The target is ribonuclease VapC, from Archaea.

Target sequence: MHCLGANALIDYLEGEPKIATFLEETDRRPLFASTIALHEVFVGAARLRGRSGVADARSDLDWVEPLELSPGGAAEAAVIDAELRDAGTPIGAMDTIIAGTVRDAGATLVTADGHFDAVRDLDVRRYR

Starting antibody Fv, numbered sequentially along each chain: VH: EVQLVESGGGLVQPGGSLKLSCAASGFPFLYSKMNWVRQAPGKGLEWVARILHKFKKYDTYYADSVKDRFTISRDDSKNTAYLQMNNLKTEDTAVYYCARFNDWPSGPTFYWGQGTLVTVSS VL: QTVVTQEPSLTVSPGGTVTLTCGSSTGAITTEDSANWVQQKPGQAPRGLIGSTSHRVSGTPARFSGSLLGGKAALTLSGVQPEDEAEYYCLLIGRSYAVFGGGTKLTVL

All structures and binding outcomes here are computed predictions, not measurements.

## Step 1: heavy S106R/light E32D

Heavy Ser106, in CDR-H3, hydrogen-bonds to target Glu14, while light Glu32, in CDR-L1, hydrogen-bonds with target Arg49, Arg51 and Ser52. With both replaced, predicted binding is greatly reduced, and the starting design remains the running best. The variant has no reliable pose, and this step cannot separate the two effects.

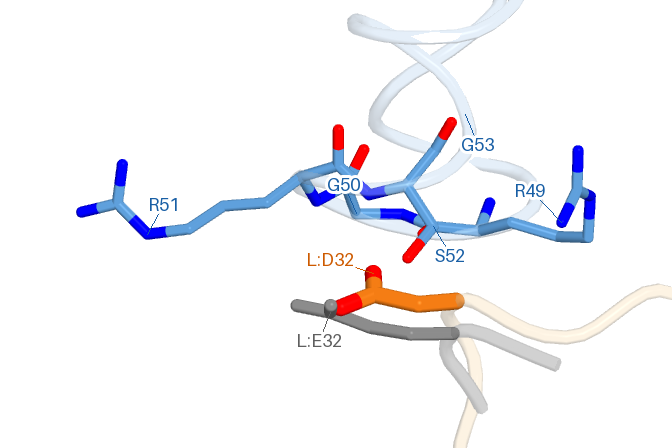
Light E32D overlaid on the earlier pose near target residues Arg49 to Gly53, with the old side chain gray, the new one orange and the target blue. Each close-up shows one of several predicted models, with close polar atoms joined by dashes; the text follows the consensus of the predictions, so the two can differ.

## Step 2: light E32D/R95T

The same shortening of light Glu32 comes with a threonine for light Arg95, a CDR-L3 residue that grazes target Asp56 and Ser59. The pair ranks far worse than the running best. Its contacts are uncertain, but suspicion falls on E32D, the replacement shared with step 1.

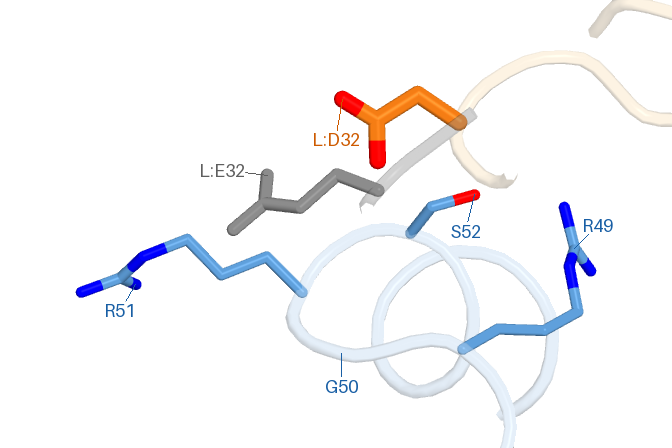
Light E32D with target Arg49, Gly50, Arg51 and Ser52.

## Step 3: light S34D

Light Ser34, in CDR-L1, rests against target Arg49 and here becomes aspartate. Predicted binding is sharply reduced. An acid beside an arginine looks attractive, but no dependable pose emerges to support a salt bridge. The site may be too tight or too shielded from water for a carboxylate.

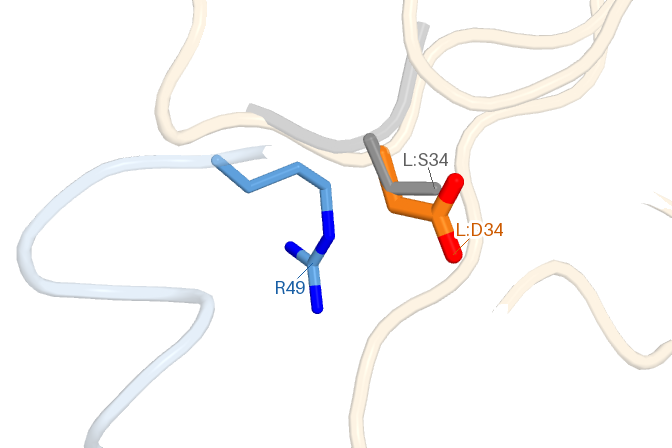
Light S34D beside target Arg49.

## Step 4: light S52Y

Tyrosine replaces light Ser52, a CDR-L2 residue that also lies against target Arg49. This variant ranks worse. It cannot be placed with confidence, so I can only infer that the ring is too large for the serine's space.

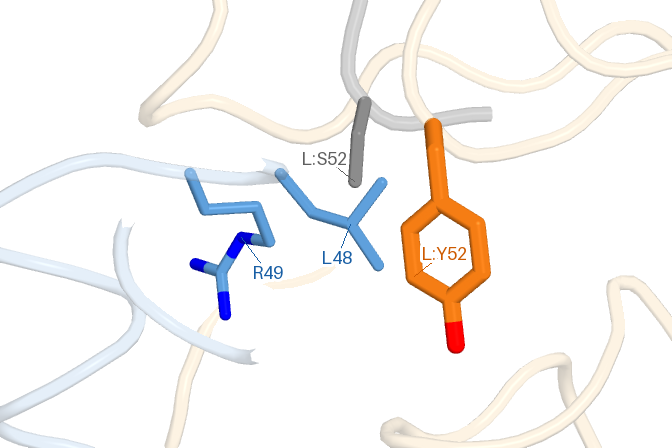
Light S52Y with target Leu48 and Arg49.

## Step 5: heavy L30Y

In CDR-H1, heavy Leu30 leans on Glu24 of a target helix and is exchanged for tyrosine. The replacement reduces predicted binding. The new contacts are unresolved, though a longer, rigid side chain may fit less comfortably against the helix.

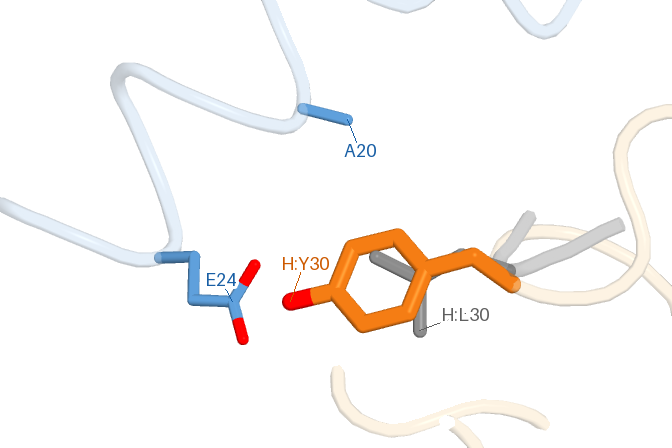
Heavy L30Y with target Ala20 and Glu24.

## Step 6: light E32D

Now light Glu32, with its hydrogen bonds to target Arg49, Arg51 and Ser52, is shortened on its own. The design ranks far worse and lacks a trustworthy pose. Aspartate keeps the charge but loses a methylene, so reach is probably what matters. This replacement could account for the losses in steps 1 and 2, which leaves its partners there unjudged.

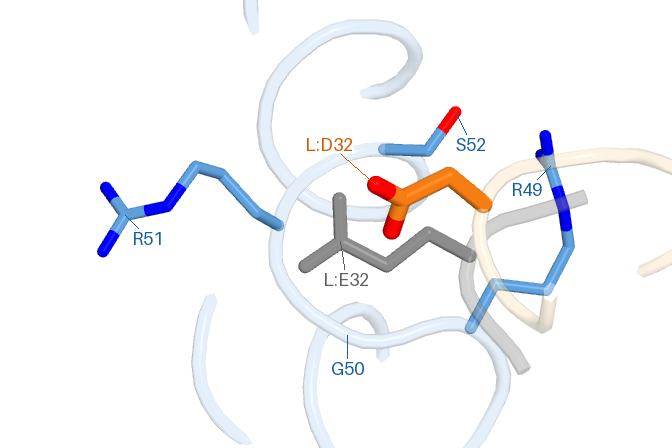
Light E32D beside target residues Arg49 to Ser52.

## Step 7: light S52N

Light Ser52, next to target Arg49, becomes asparagine, which is polar and only modestly larger. Predicted binding is greatly reduced. Since an amide and a ring both do worse, the position seems to prefer something small. With no reliable contacts, why asparagine costs more than tyrosine stays unexplained.

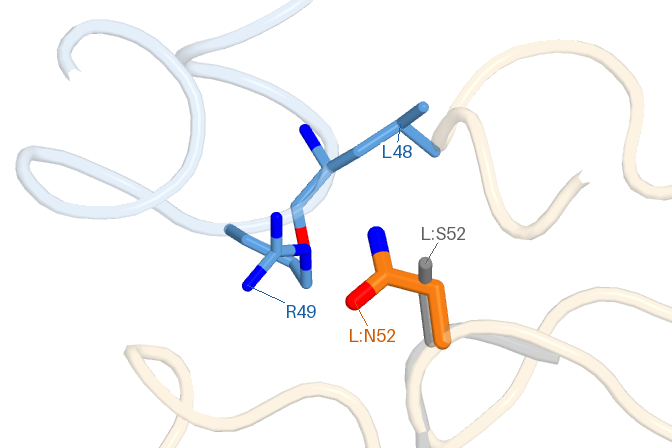
Light S52N overlaid on the earlier pose, with target Leu48 and Arg49.

## Step 8: light D33W

Light Asp33, in CDR-L1, only brushes target Arg49 and is changed to tryptophan. The result ranks far worse than the running best. No convincing pose shows why; added bulk and lost charge are both candidates.

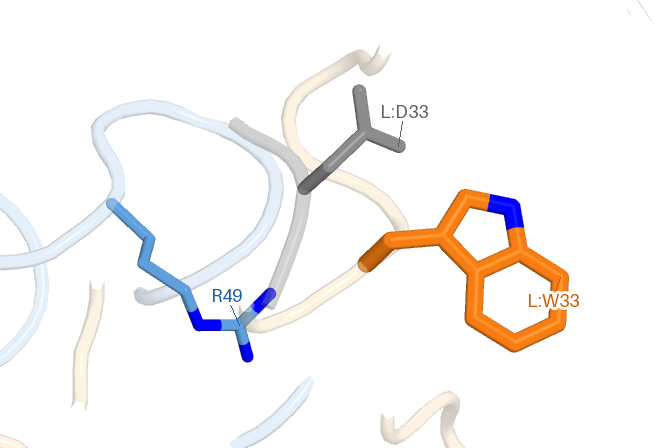
Light D33W overlaid on the earlier pose, with target Arg49.

## Step 9: light D33Q

The same aspartate at the edge of target Arg49 becomes glutamine, polar but neutral. Again predicted binding is much reduced, and the pose is uncertain. Aromatic bulk alone cannot explain both results. Light Asp33 may offer the arginine a favorable charge, or shape the loop that presents light Glu32.

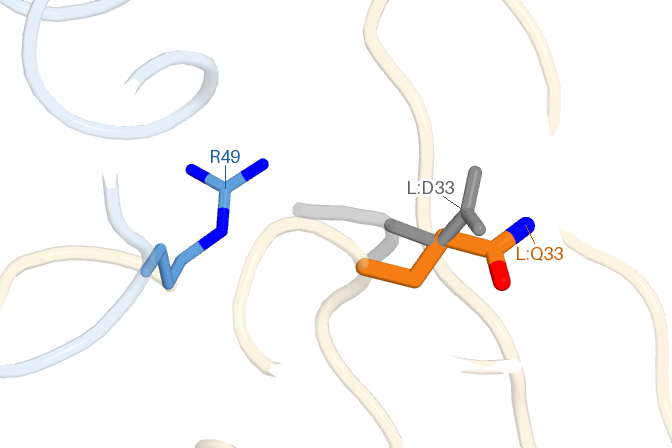
Light D33Q beside target Arg49.

## Step 10: heavy Y31N/W104V

Two aromatic residues shrink together: heavy Tyr31 covers target Tyr12, Ala20 and Leu23, and heavy Trp104 sits among target Leu13, Val41, Ala45 and Leu48. The variant ranks worse, so the starting design is still the running best. Lost hydrophobic burial is a plausible cause, but there is no firm pose, and neither replacement is isolated.

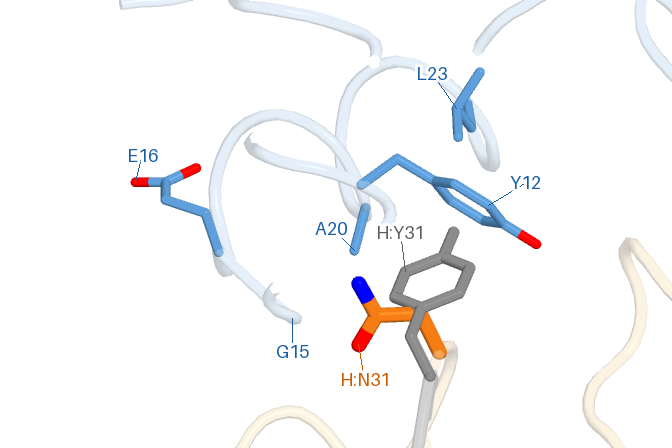
Heavy Y31N with target Tyr12, Gly15, Glu16, Ala20 and Leu23.

## Step 11: heavy S106K

Lysine takes the place of heavy Ser106, the hydrogen-bond partner of target Glu14. Predicted binding is greatly improved, and this variant becomes the running best.

Heavy Lys106 holds target Glu14 through a backbone hydrogen bond and adds a salt bridge to target Asp11. Nearby, heavy Arg100 bonds to the backbone of target Glu14, while heavy Pro28 and Pro105 pick up target Glu16 and Ile10, respectively. A long cation probably suits this acidic patch enough to outweigh the nearness of target Arg128. Arginine here, seen only alongside light E32D, remains an open question.

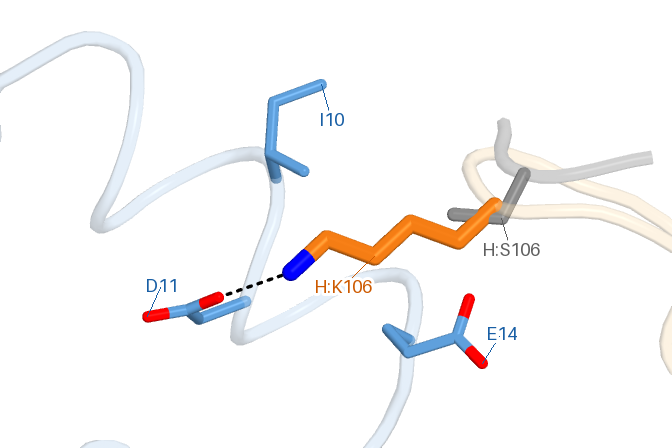
Heavy S106K with target Ile10, Asp11 and Glu14.

## Step 12: heavy Y31I/P105K

On the S106K background, isoleucine replaces heavy Tyr31, which touches target Tyr12, Ala20 and Leu23, and lysine replaces heavy Pro105, which touches target Ile10, Leu13 and Glu14. The pair ranks far better, and both replacements are carried forward.

Heavy Ile31 keeps target Tyr12 and Ala20 and trades Leu23 for Gly15. Heavy Lys105 lies along target Glu14, and heavy Asn102 gains a hydrogen bond to the backbone of target Leu13. The contacts just gained by heavy Pro28 and Arg100 disappear, and heavy Trp104 leaves target Leu48. A compact hydrophobe may seat better, or a more flexible, more positive CDR-H3 may suit the acidic helix; the credit cannot be divided.

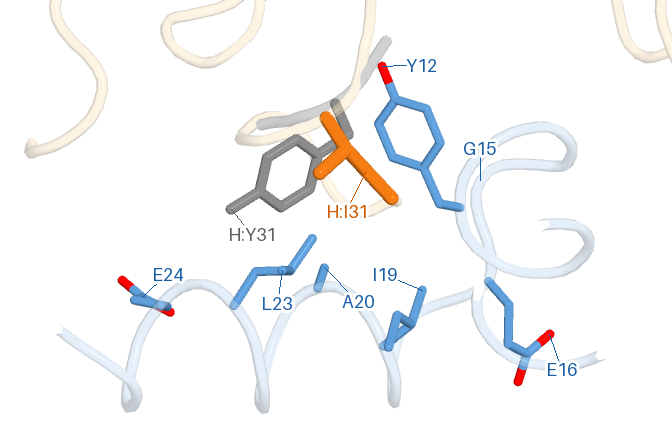
Heavy Y31I with target residues including Tyr12, Gly15, Ala20 and Leu23.

## Step 13: heavy H53D

Heavy His53, in CDR-H2, touches and hydrogen-bonds to target Tyr12. Changing it to aspartate improves predicted binding, and the replacement joins the running best. Heavy Asp53 makes the same contacts, so they do not explain the gain. Perhaps a carboxylate is a better acceptor for the tyrosine hydroxyl.

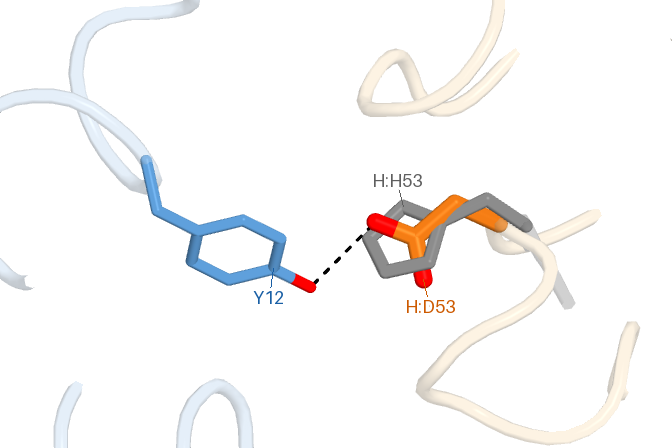
Heavy H53D beside target Tyr12.

## Step 14: heavy P28S

Serine replaces heavy Pro28, which lies over target Gly15 and Pro17. Predicted binding is essentially unchanged, and the running best keeps its proline. Of those two partners, heavy Ser28 retains only Pro17. Meanwhile heavy Leu30 reaches target Ala20, heavy Lys105 meets target Ile10, and heavy Arg100 regains its bond to target Glu14. These small shifts may cancel out.

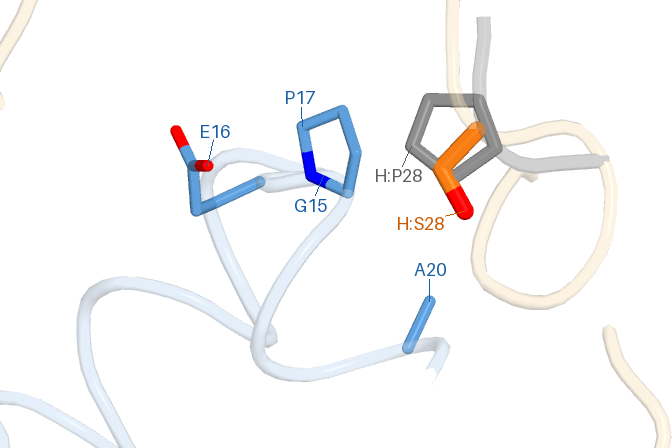
Heavy P28S with target Gly15, Glu16, Pro17 and Ala20.

## What this target wants

The best design overall carries heavy Y31I/H53D/P105K/S106K. It ranks far better than the start and has a confidently predicted interface.

Its sequence: VH: EVQLVESGGGLVQPGGSLKLSCAASGFPFLISKMNWVRQAPGKGLEWVARILDKFKKYDTYYADSVKDRFTISRDDSKNTAYLQMNNLKTEDTAVYYCARFNDWKKGPTFYWGQGTLVTVSS VL: QTVVTQEPSLTVSPGGTVTLTCGSSTGAITTEDSANWVQQKPGQAPRGLIGSTSHRVSGTPARFSGSLLGGKAALTLSGVQPEDEAEYYCLLIGRSYAVFGGGTKLTVL

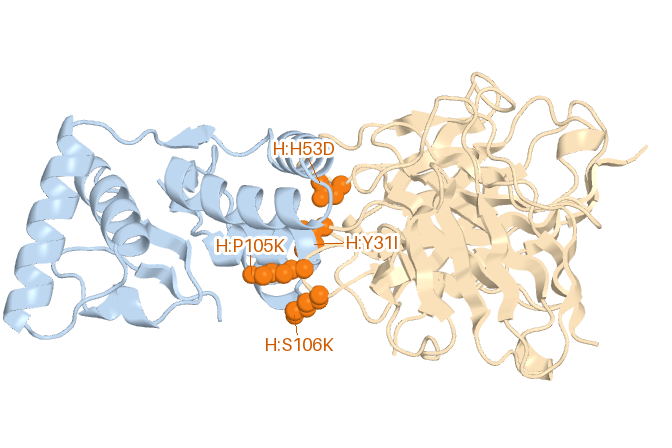
The final complex, with the target pale blue, the binder pale orange and side chains that differ from the start as orange spheres.

The predictions favor a positive CDR-H3 facing target Asp11 and Glu14. Lysine at heavy 106 has the clearest support, although in the final model it contacts Glu14 without the Asp11 salt bridge. Around target Tyr12, they favor aspartate at heavy 53 and, as tested together with heavy Lys105, isoleucine at heavy 31.

Aromatic residues cover the modelled hydrophobic patches: heavy Trp104 on target Leu13, Val41 and Ala45, and heavy Phe55 on target Leu23 and Trp63. Heavy Lys33, heavy Lys56 and light Arg95 form salt bridges with target Asp60, Asp62 and Asp56, respectively. None of these five binder positions is tested alone.

Along target Leu48 to Ser52, the predictions favor the light chain as it stands: glutamate's full reach at 32, aspartate at 33, and small serines at 34 and 52. They argue against shortening that glutamate, enlarging the other three, placing tyrosine at heavy 30, or making the paired heavy Y31N/W104V replacement.